# Refining a minibinder against a DUF4912 domain-containing protein

A histidine shares a helix with a tryptophan, a leucine and a phenylalanine on our target, a DUF4912 domain-containing protein from Paenibacillus. A 75-residue minibinder is modelled against this surface. Every structure and binding effect described here is computed rather than measured.

Target sequence: MRSIPTSGFELPDRYEKDLLHLMVRDAHTLFVYWEVGNRKRWLCSQHFECDWGVLPKVLRVYDVTGVYFNGNNAHRHFDIETTPEADRWYIHGVSADTVWTVDFGVYTIRRQFVPLLRSGAVHTPRDSAAPWGAPLQPTVPEAQEPGKTPARIRPYDFENFSAYHSWMK

Starting binder: GYVEEVTRFDYDTGTRYTLRLDEDNNYELEVRYADGSSETYFYAIQADDDDEDVDPQTLTEDLELLLIMLKIKDQ

The two are predicted to dock like this:
């Protein structure tokens, strides 16, 4: 008998859920929980011809303060490689009084980031202490500048797409 | 034959992307370029543990994911 996960969410088996829930723990710490549905895992592994379990799992943490985030207009970001089996993570060392959004995704064999899930935005509270009271800044590399204009639509740069549905049944 | 499809058209390049679902729950993604040429990608759904029907929302979301992954693979 397996113990119940400590996620705190009810995840009924009849719905394969894609979710990424981001929460503020304190002024310098975020908490994220996610679940990737079987269909996304399958499509990802078939497209890149690589087993899901082998693809590195990544959280990309974006500072989106003062912008409407479109996927490539964050002020800065950093990546955290999680353990392969993780479904939750504490993100330490974030700035106070900042608006954050997180993507969960994978790296390809060529180390390109593939975003699979995106959280809503959360706002870390002000740190009433002087700035020197903040912990060390995150040391992960900043990998991406905001994208070129014009802005691209969600999730990536296909603003000129139109959607057509055709039901052949 | 195909039971459902969804299409996206890229107005900048003239490229049409059509995702088709067949009766075995497999996907075919057709990429048709402005010059009339095309490429086709096939994604076999692992049906041994997954018998659920693909609804319209799921088909649309899968196309959007495949477009993201296709852009990355082609870059």
């Amino acid at each position: 008998m397996r113990s119940i996960p400590t996620s705190g969410f009810e995840l009924p088996d009849r719905y394969e859920k894609d979710l990424l829930h981001l929460m503020v723990r304190d002024a310098h710490t975020l908490f994220v929980y996610w679940e990737v549905g079987n269909r996304k895992r399958w499509l990802c592994s078939q497209h890149f011809e690589c087993d899901w379990g082998v693809l590195p799992k990544v959280l990309r943490v974006y500072d989106v303060t003062g912008v409407y985030f479109n996927g490539n207009n964050a002020h800065r970001h950093f990546d955290i490689e999680t353990t392969p089996e993780a479904d939750r993570w504490y993100i330490h060392g974030v700035s106070a009084d900042t608006v954050w959004t997180v993507d969960f995704g994978v790296y390809t064999i060529r180390r390109q980031f593939v975003p699979l899930l995106r959280s809503g935005a959360v706002h870390t509270p002000r740190d009433s202490a002087a700035p020197w009271g903040a912990p060390l800044q995150p040391t992960v590399p900043e990998a991406q500048e905001p994208g070129k204009t014009p802005a691209r639509i969600r999730p990536y740069d296909f603003e000129n797409f139109s959607a057509y549905h055709s039901w052949m049944k | 034959g195909y039971v459902e499809e969804v299409t996206r058209f890229d107005y900048d390049t003239g490229t049409r992307y059509t995702l088709r679902l067949d009766e075995d729950n497999n996907y075919e993604l057709e990429v048709r370029y402005a010059d009339g040429s095309s490429e086709t990608y096939f994604y076999a759904i692992q049906a041994d543990d997954d018998d659920e029907d693909v609804d319209p929302q799921t088909l649309t979301e899968d196309l959007e994911l495949l477009l993201i992954m296709l852009k990355i693979k082609d870059q």

Each candidate is made from, and compared with, the parent sequence, meaning the best design so far. Its mutations, always in the binder, are carried forward only if predicted binding improves.

## Candidate 1: D10N

Binder Asp10, on the first strand, rests against target Phe161. With D10N, the predicted hold is neither appreciably tighter nor looser. The binder shifts and Asn10 meets target Tyr164 instead, apparently an even trade.

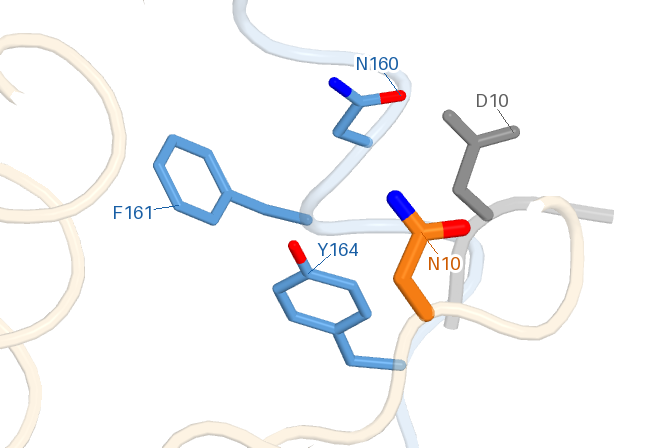
D10N near target Asn160, Phe161 and Tyr164, with the old side chain gray, the new one orange and target residues blue. Dashes in these pictures mark polar contacts in a single prediction; the discussion ignores those that don't recur across predictions.

## Candidate 2: M69T

Met69, on the binder's helix, nestles among target Leu43, Cys44, His47 and Phe48. In the M69T variant, the predicted hold is far weaker. No reliable pose emerges; short, branched threonine probably cannot fill the space that flexible methionine reaches.

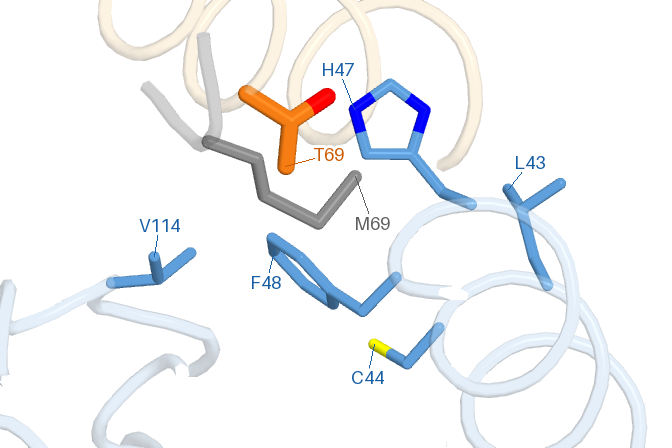
M69T among target Leu43, Cys44, His47 and Phe48.

## Candidate 3: Q46S

The binder's Gln46 lies in a loop against target Trp42. The Q46S variant is predicted to bind about as well. Serine still touches that tryptophan, suggesting that a long side chain is unnecessary here.

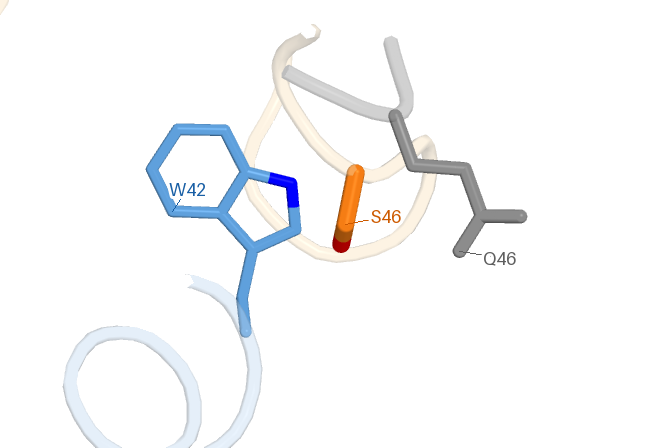
Q46S beside target Trp42.

## Candidate 4: D62P, K71E, K73L

On the binder's helix, Asp62 and Lys71 form salt bridges with target Arg39 and Asp157 respectively, while Lys73 hydrogen-bonds to the backbone of target His47. Relative to the parent sequence, predicted binding deteriorates sharply. The complex cannot be modelled with confidence. Proline may distort the helix and Glu71 may repel target Asp157, but neither effect is isolated.

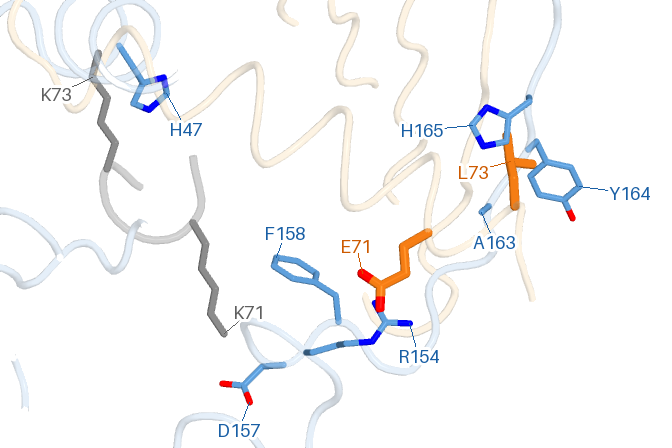
K71E and K73L overlaid on the parent's pose, with target His47, Arg154 and Asp157.

## Candidate 5: V3I, Y43L, Q46D

Binder Tyr43, on the fourth strand, leans on target Leu43 and His47 and hydrogen-bonds to the histidine. Binder Val3 grazes the target's last residues, and binder Gln46 touches target Trp42. These mutations leave the predicted hold much looser. No dependable pose remains; losing the tyrosine's ring and hydroxyl is one possible cause.

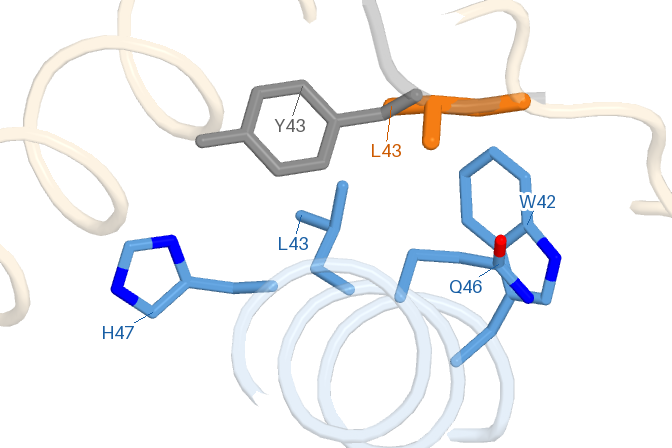
Y43L near target Trp42, Leu43, Gln46 and His47.

## Candidate 6: Y43R, L67D, I68K

Binder Tyr43 adjoins target His47, while binder Leu67 and Ile68 cover target Phe158 and Pro155. In this variant, the computed hold is much weaker. The binder's placement becomes uncertain, plausibly because charged groups are costly to bury against largely nonpolar surfaces.

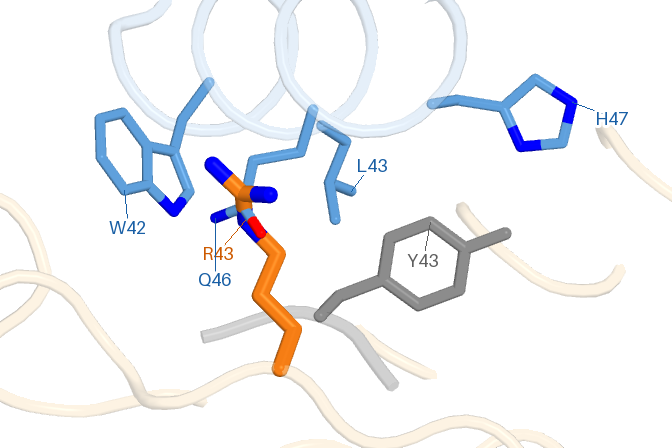
Y43R overlaid on the parent's pose, near target Leu43 and His47.

## Candidate 7: V3A, E4I, M69G

Binder Val3 skims the target's tail, Glu4 touches target Trp167, and Met69 fills the patch around target Phe48. The variant is predicted to bind far worse and has no convincing pose. Glycine removes the methionine side chain and favors helices poorly, a likely explanation given M69T, although the other mutations may contribute.

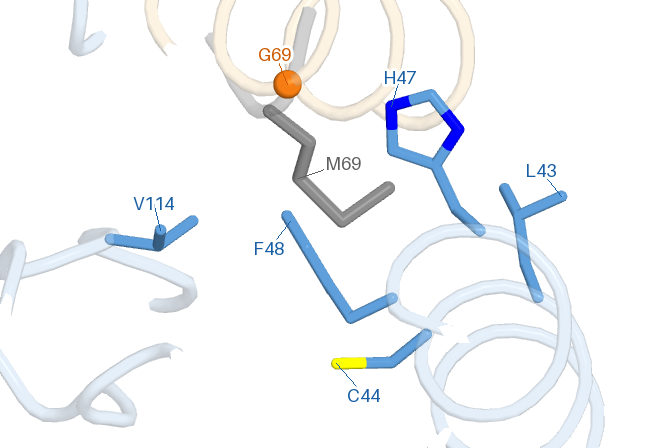
M69G among target Leu43, Cys44, His47 and Phe48.

## Candidate 8: Y43Q, I45F, D62E

Binder Tyr43, Ile45 and Asp62 all contact target Leu43, and the aspartate also pairs with target Arg39. Against the parent sequence, modelled binding deteriorates greatly. No trustworthy structure results. Glutamate preserves the charge, so altered shape around that leucine, or the tyrosine's lost hydrogen bond, may be responsible.

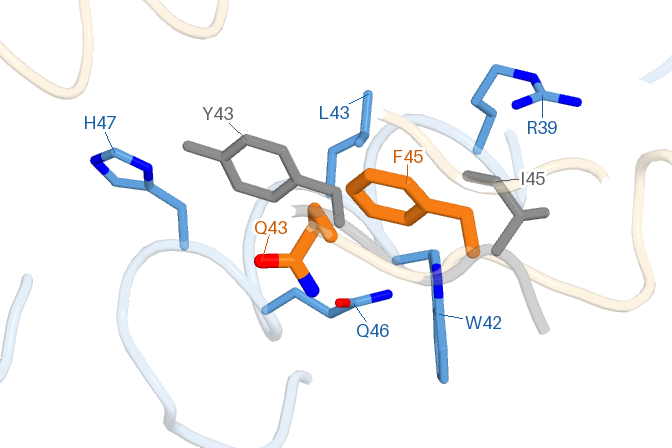
Y43Q and I45F overlaid on the parent's pose, near target Trp42, Leu43 and His47.

## Candidate 9: Y43T

Here binder Tyr43, the partner of target Leu43 and His47, changes alone. Y43T makes the predicted hold far looser, with no settled pose. The tyrosine itself therefore matters, probably because it combines a broad packing surface with a hydroxyl that reaches farther than threonine's.

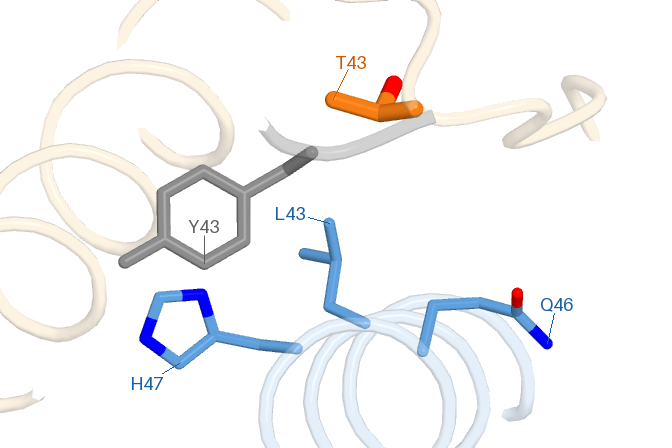
Y43T beside target Leu43, Gln46 and His47.

## Candidate 10: V3W, R8T, Y43I

Binder Val3 brushes the target's tail, Arg8 lies against target Phe161 and Ala163, and Tyr43 bonds to target His47. In this variant, the expected hold is far weaker. Its contacts cannot be assigned reliably, but by analogy with Y43T, losing the tyrosine could suffice.

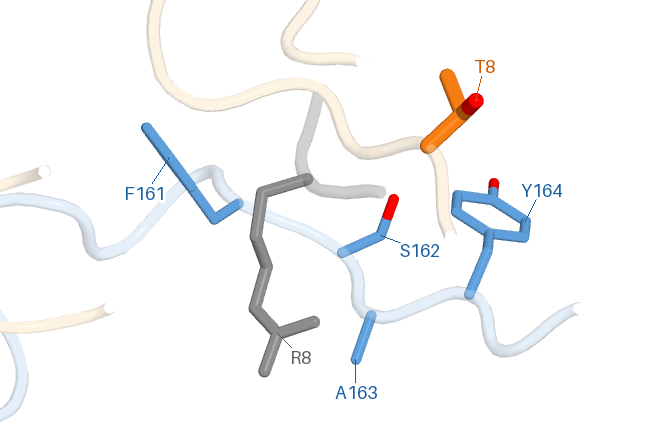
R8T overlaid on the parent's pose, near target Phe161, Ser162 and Ala163.

## Candidate 11: Y11R, A44G, D62N

Binder Tyr11 touches target Asn160 and Ser162, Ala44 makes backbone hydrogen bonds to target Trp42 and Gln46, and Asp62 pairs with target Arg39. The variant is computed to bind much worse and lacks a credible pose. Neutralizing the salt bridge may contribute, as may a more flexible loop at Gly44 or the loss of Tyr11.

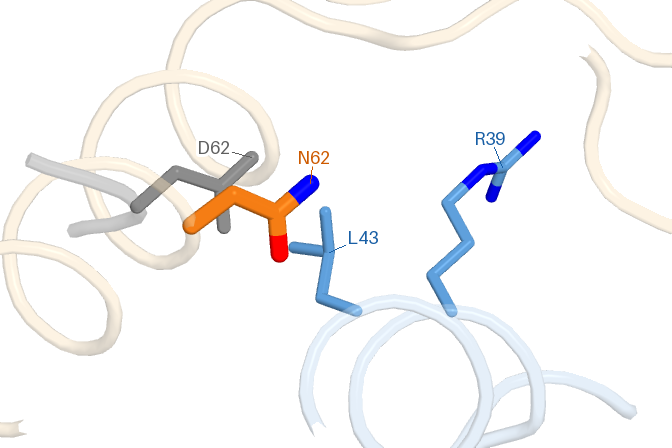
D62N beside target Arg39 and Leu43.

## Candidate 12: V6M, R8Y, I72V

Binder Val6 contacts target His165, Arg8 meets target Phe161 and Ala163, and Ile72 sits against target Gln112 and Val114. Relative to the parent sequence, predicted binding improves, and all three mutations are carried forward.

Each position keeps its partners, while Met6 adds target Tyr164 and Tyr8 adds target Phe158. Binder Glu64 and Leu67 also settle against target Pro155. Broader packing may outweigh two apparent costs: binder Asp12 approaches the like-charged target Asp157, and binder Lys73 loses its hydrogen bond. No single mutation can be credited.

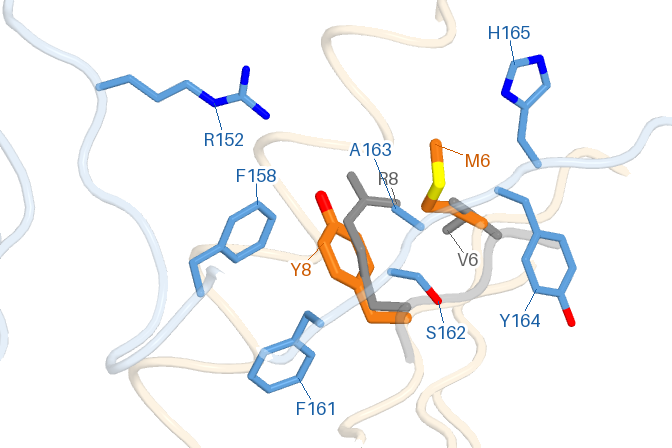
R8Y and V6M near target Phe158, Phe161, Tyr164 and His165.

## Candidate 13: Y8A

Binder Tyr8 spans target Phe158, Phe161 and Ala163. Y8A leaves the predicted hold essentially unchanged. Alanine retains the latter two contacts, and binder Asp12 no longer crowds target Asp157. The ring thus seems dispensable for the preceding gain, though the parent sequence keeps it.

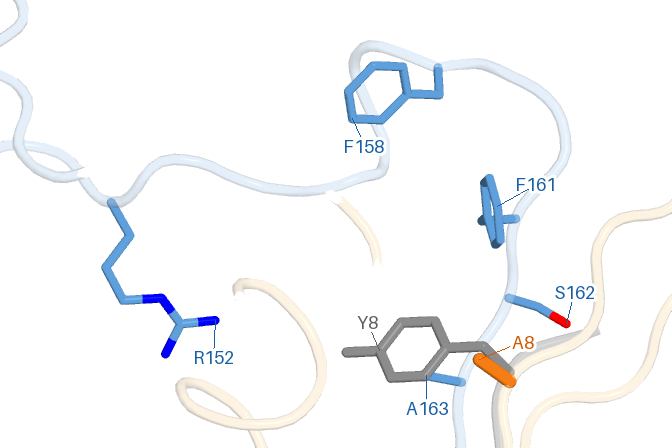
Y8A beside target Phe158, Phe161 and Ala163.

## Candidate 14: G1S, Y8T, M69Q

Binder Gly1 scarcely reaches the target's tail, Tyr8 covers the area around target Phe161, and Met69 contacts target Leu43, Cys44, His47 and Phe48. In this variant, the predicted hold is weaker.

Ser1 has no lasting partner, while Thr8 touches target Phe161 and hydrogen-bonds to the backbone of target Ser162. Gln69 keeps target His47 and Phe48 but loses Leu43 and Cys44. Since position 8 tolerates alanine, polar glutamine in a hydrophobic patch is the likeliest cause.

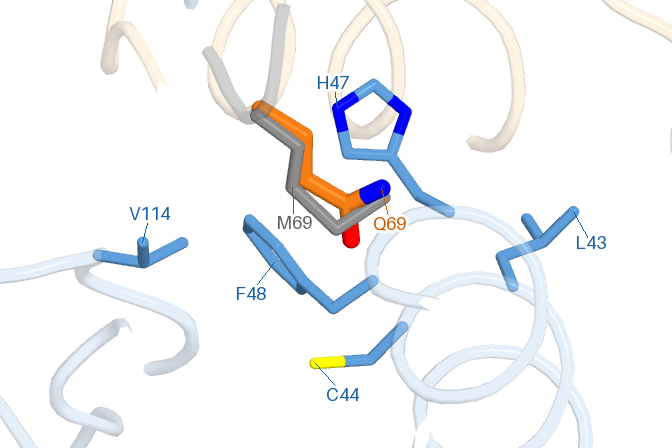
M69Q among target Leu43, Cys44, His47 and Phe48.

## Candidate 15: K73Q

In the current parent sequence, binder Lys73 only grazes target His47 and Arg110. The K73Q variant is predicted to bind better and becomes the parent sequence. Gln73 hydrogen-bonds to target His47 and rests on Phe48, although binder Met69 slips away from target Leu43. A neutral amide, able to donate and accept hydrogen bonds, probably suits this histidine better than a positive charge does.

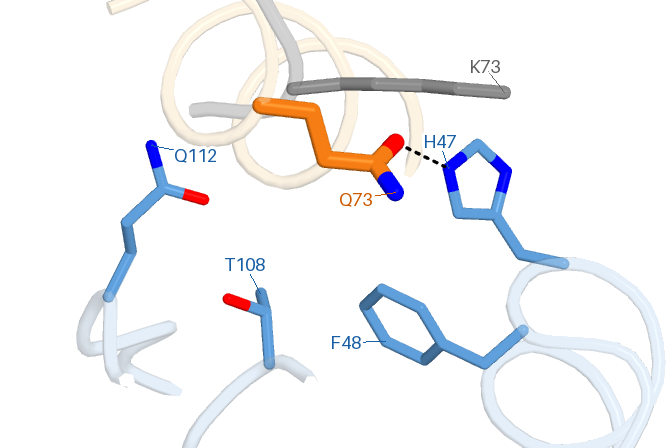
K73Q near target His47, Phe48, Thr108 and Gln112.

## Candidate 16: P56E

Binder Pro56 now makes no consistent contact with the target. With P56E, predicted binding stays about level with the parent sequence. Glu56 hydrogen-bonds to target His165 and touches Trp167, but binder Asp48 nears the like-charged target Glu16. These effects may cancel, and the candidate is set aside.

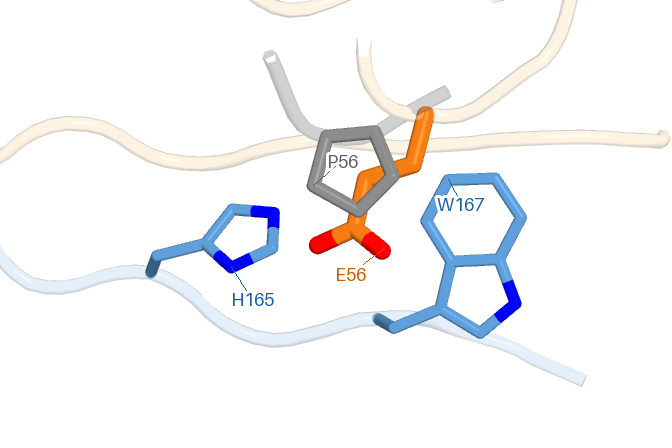
P56E beside target His165 and Trp167.

## Candidate 17: I45T, D53V, P56E

Binder Ile45 lightly brushes target Arg39 and Trp42, while binder Asp53 and Pro56 have no stable target partners. Together, the mutations make the predicted hold tighter, and all are kept.

Thr45 and binder Tyr27 now lie against target Trp42, and binder Met69 regains target Leu43. Neither Val53 nor Glu56 engages the target steadily. P56E alone makes little difference, so the loop mutations may help seat the binder, but the contacts cannot apportion the gain.

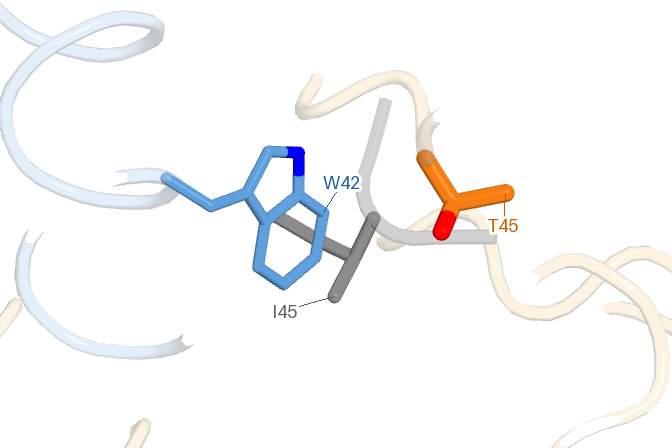
I45T beside target Trp42, with the earlier binder overlaid on this candidate's pose.

## What the predictions favor

Candidate 17 is the best design overall, with a confidently modelled interface and far better predicted binding than the start. It carries V6M, R8Y, I45T, D53V, P56E, I72V and K73Q.

Final binder: GYVEEMTYFDYDTGTRYTLRLDEDNNYELEVRYADGSSETYFYATQADDDDEVVDEQTLTEDLELLLIMLKVQDQ

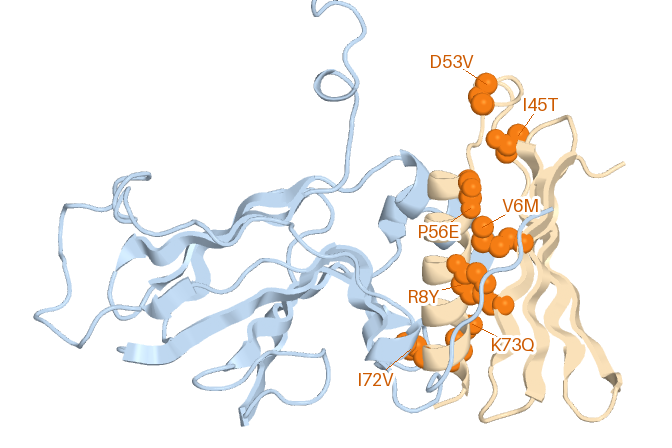
The final complex, with the target pale blue, the binder pale orange and side chains that differ from the start as orange spheres.

The predictions favor a binder that surrounds target Leu43, His47 and Phe48 with a long hydrophobic methionine at position 69, a hydrogen-bonding tyrosine at 43 and a neutral amide at 73. Binder Tyr27 and Thr45 cover target Trp42, and nonpolar helix residues at 65 to 68, 70 and 72 extend the packing. Acidic side chains complete the interface: binder Asp62 pairs with target Arg39, Glu61 with target Arg152, and Glu64 with target Arg152 and Arg154, although no candidate isolates these salt bridges.

Binder positions 8, 10 and 46 tolerate alanine, asparagine and serine respectively. The predictions argue most clearly against replacing binder Tyr43 or making Met69 shorter or more polar. On the less certain evidence of combined mutations, they also discourage altering binder Asp62 or placing charges at positions 67 and 68.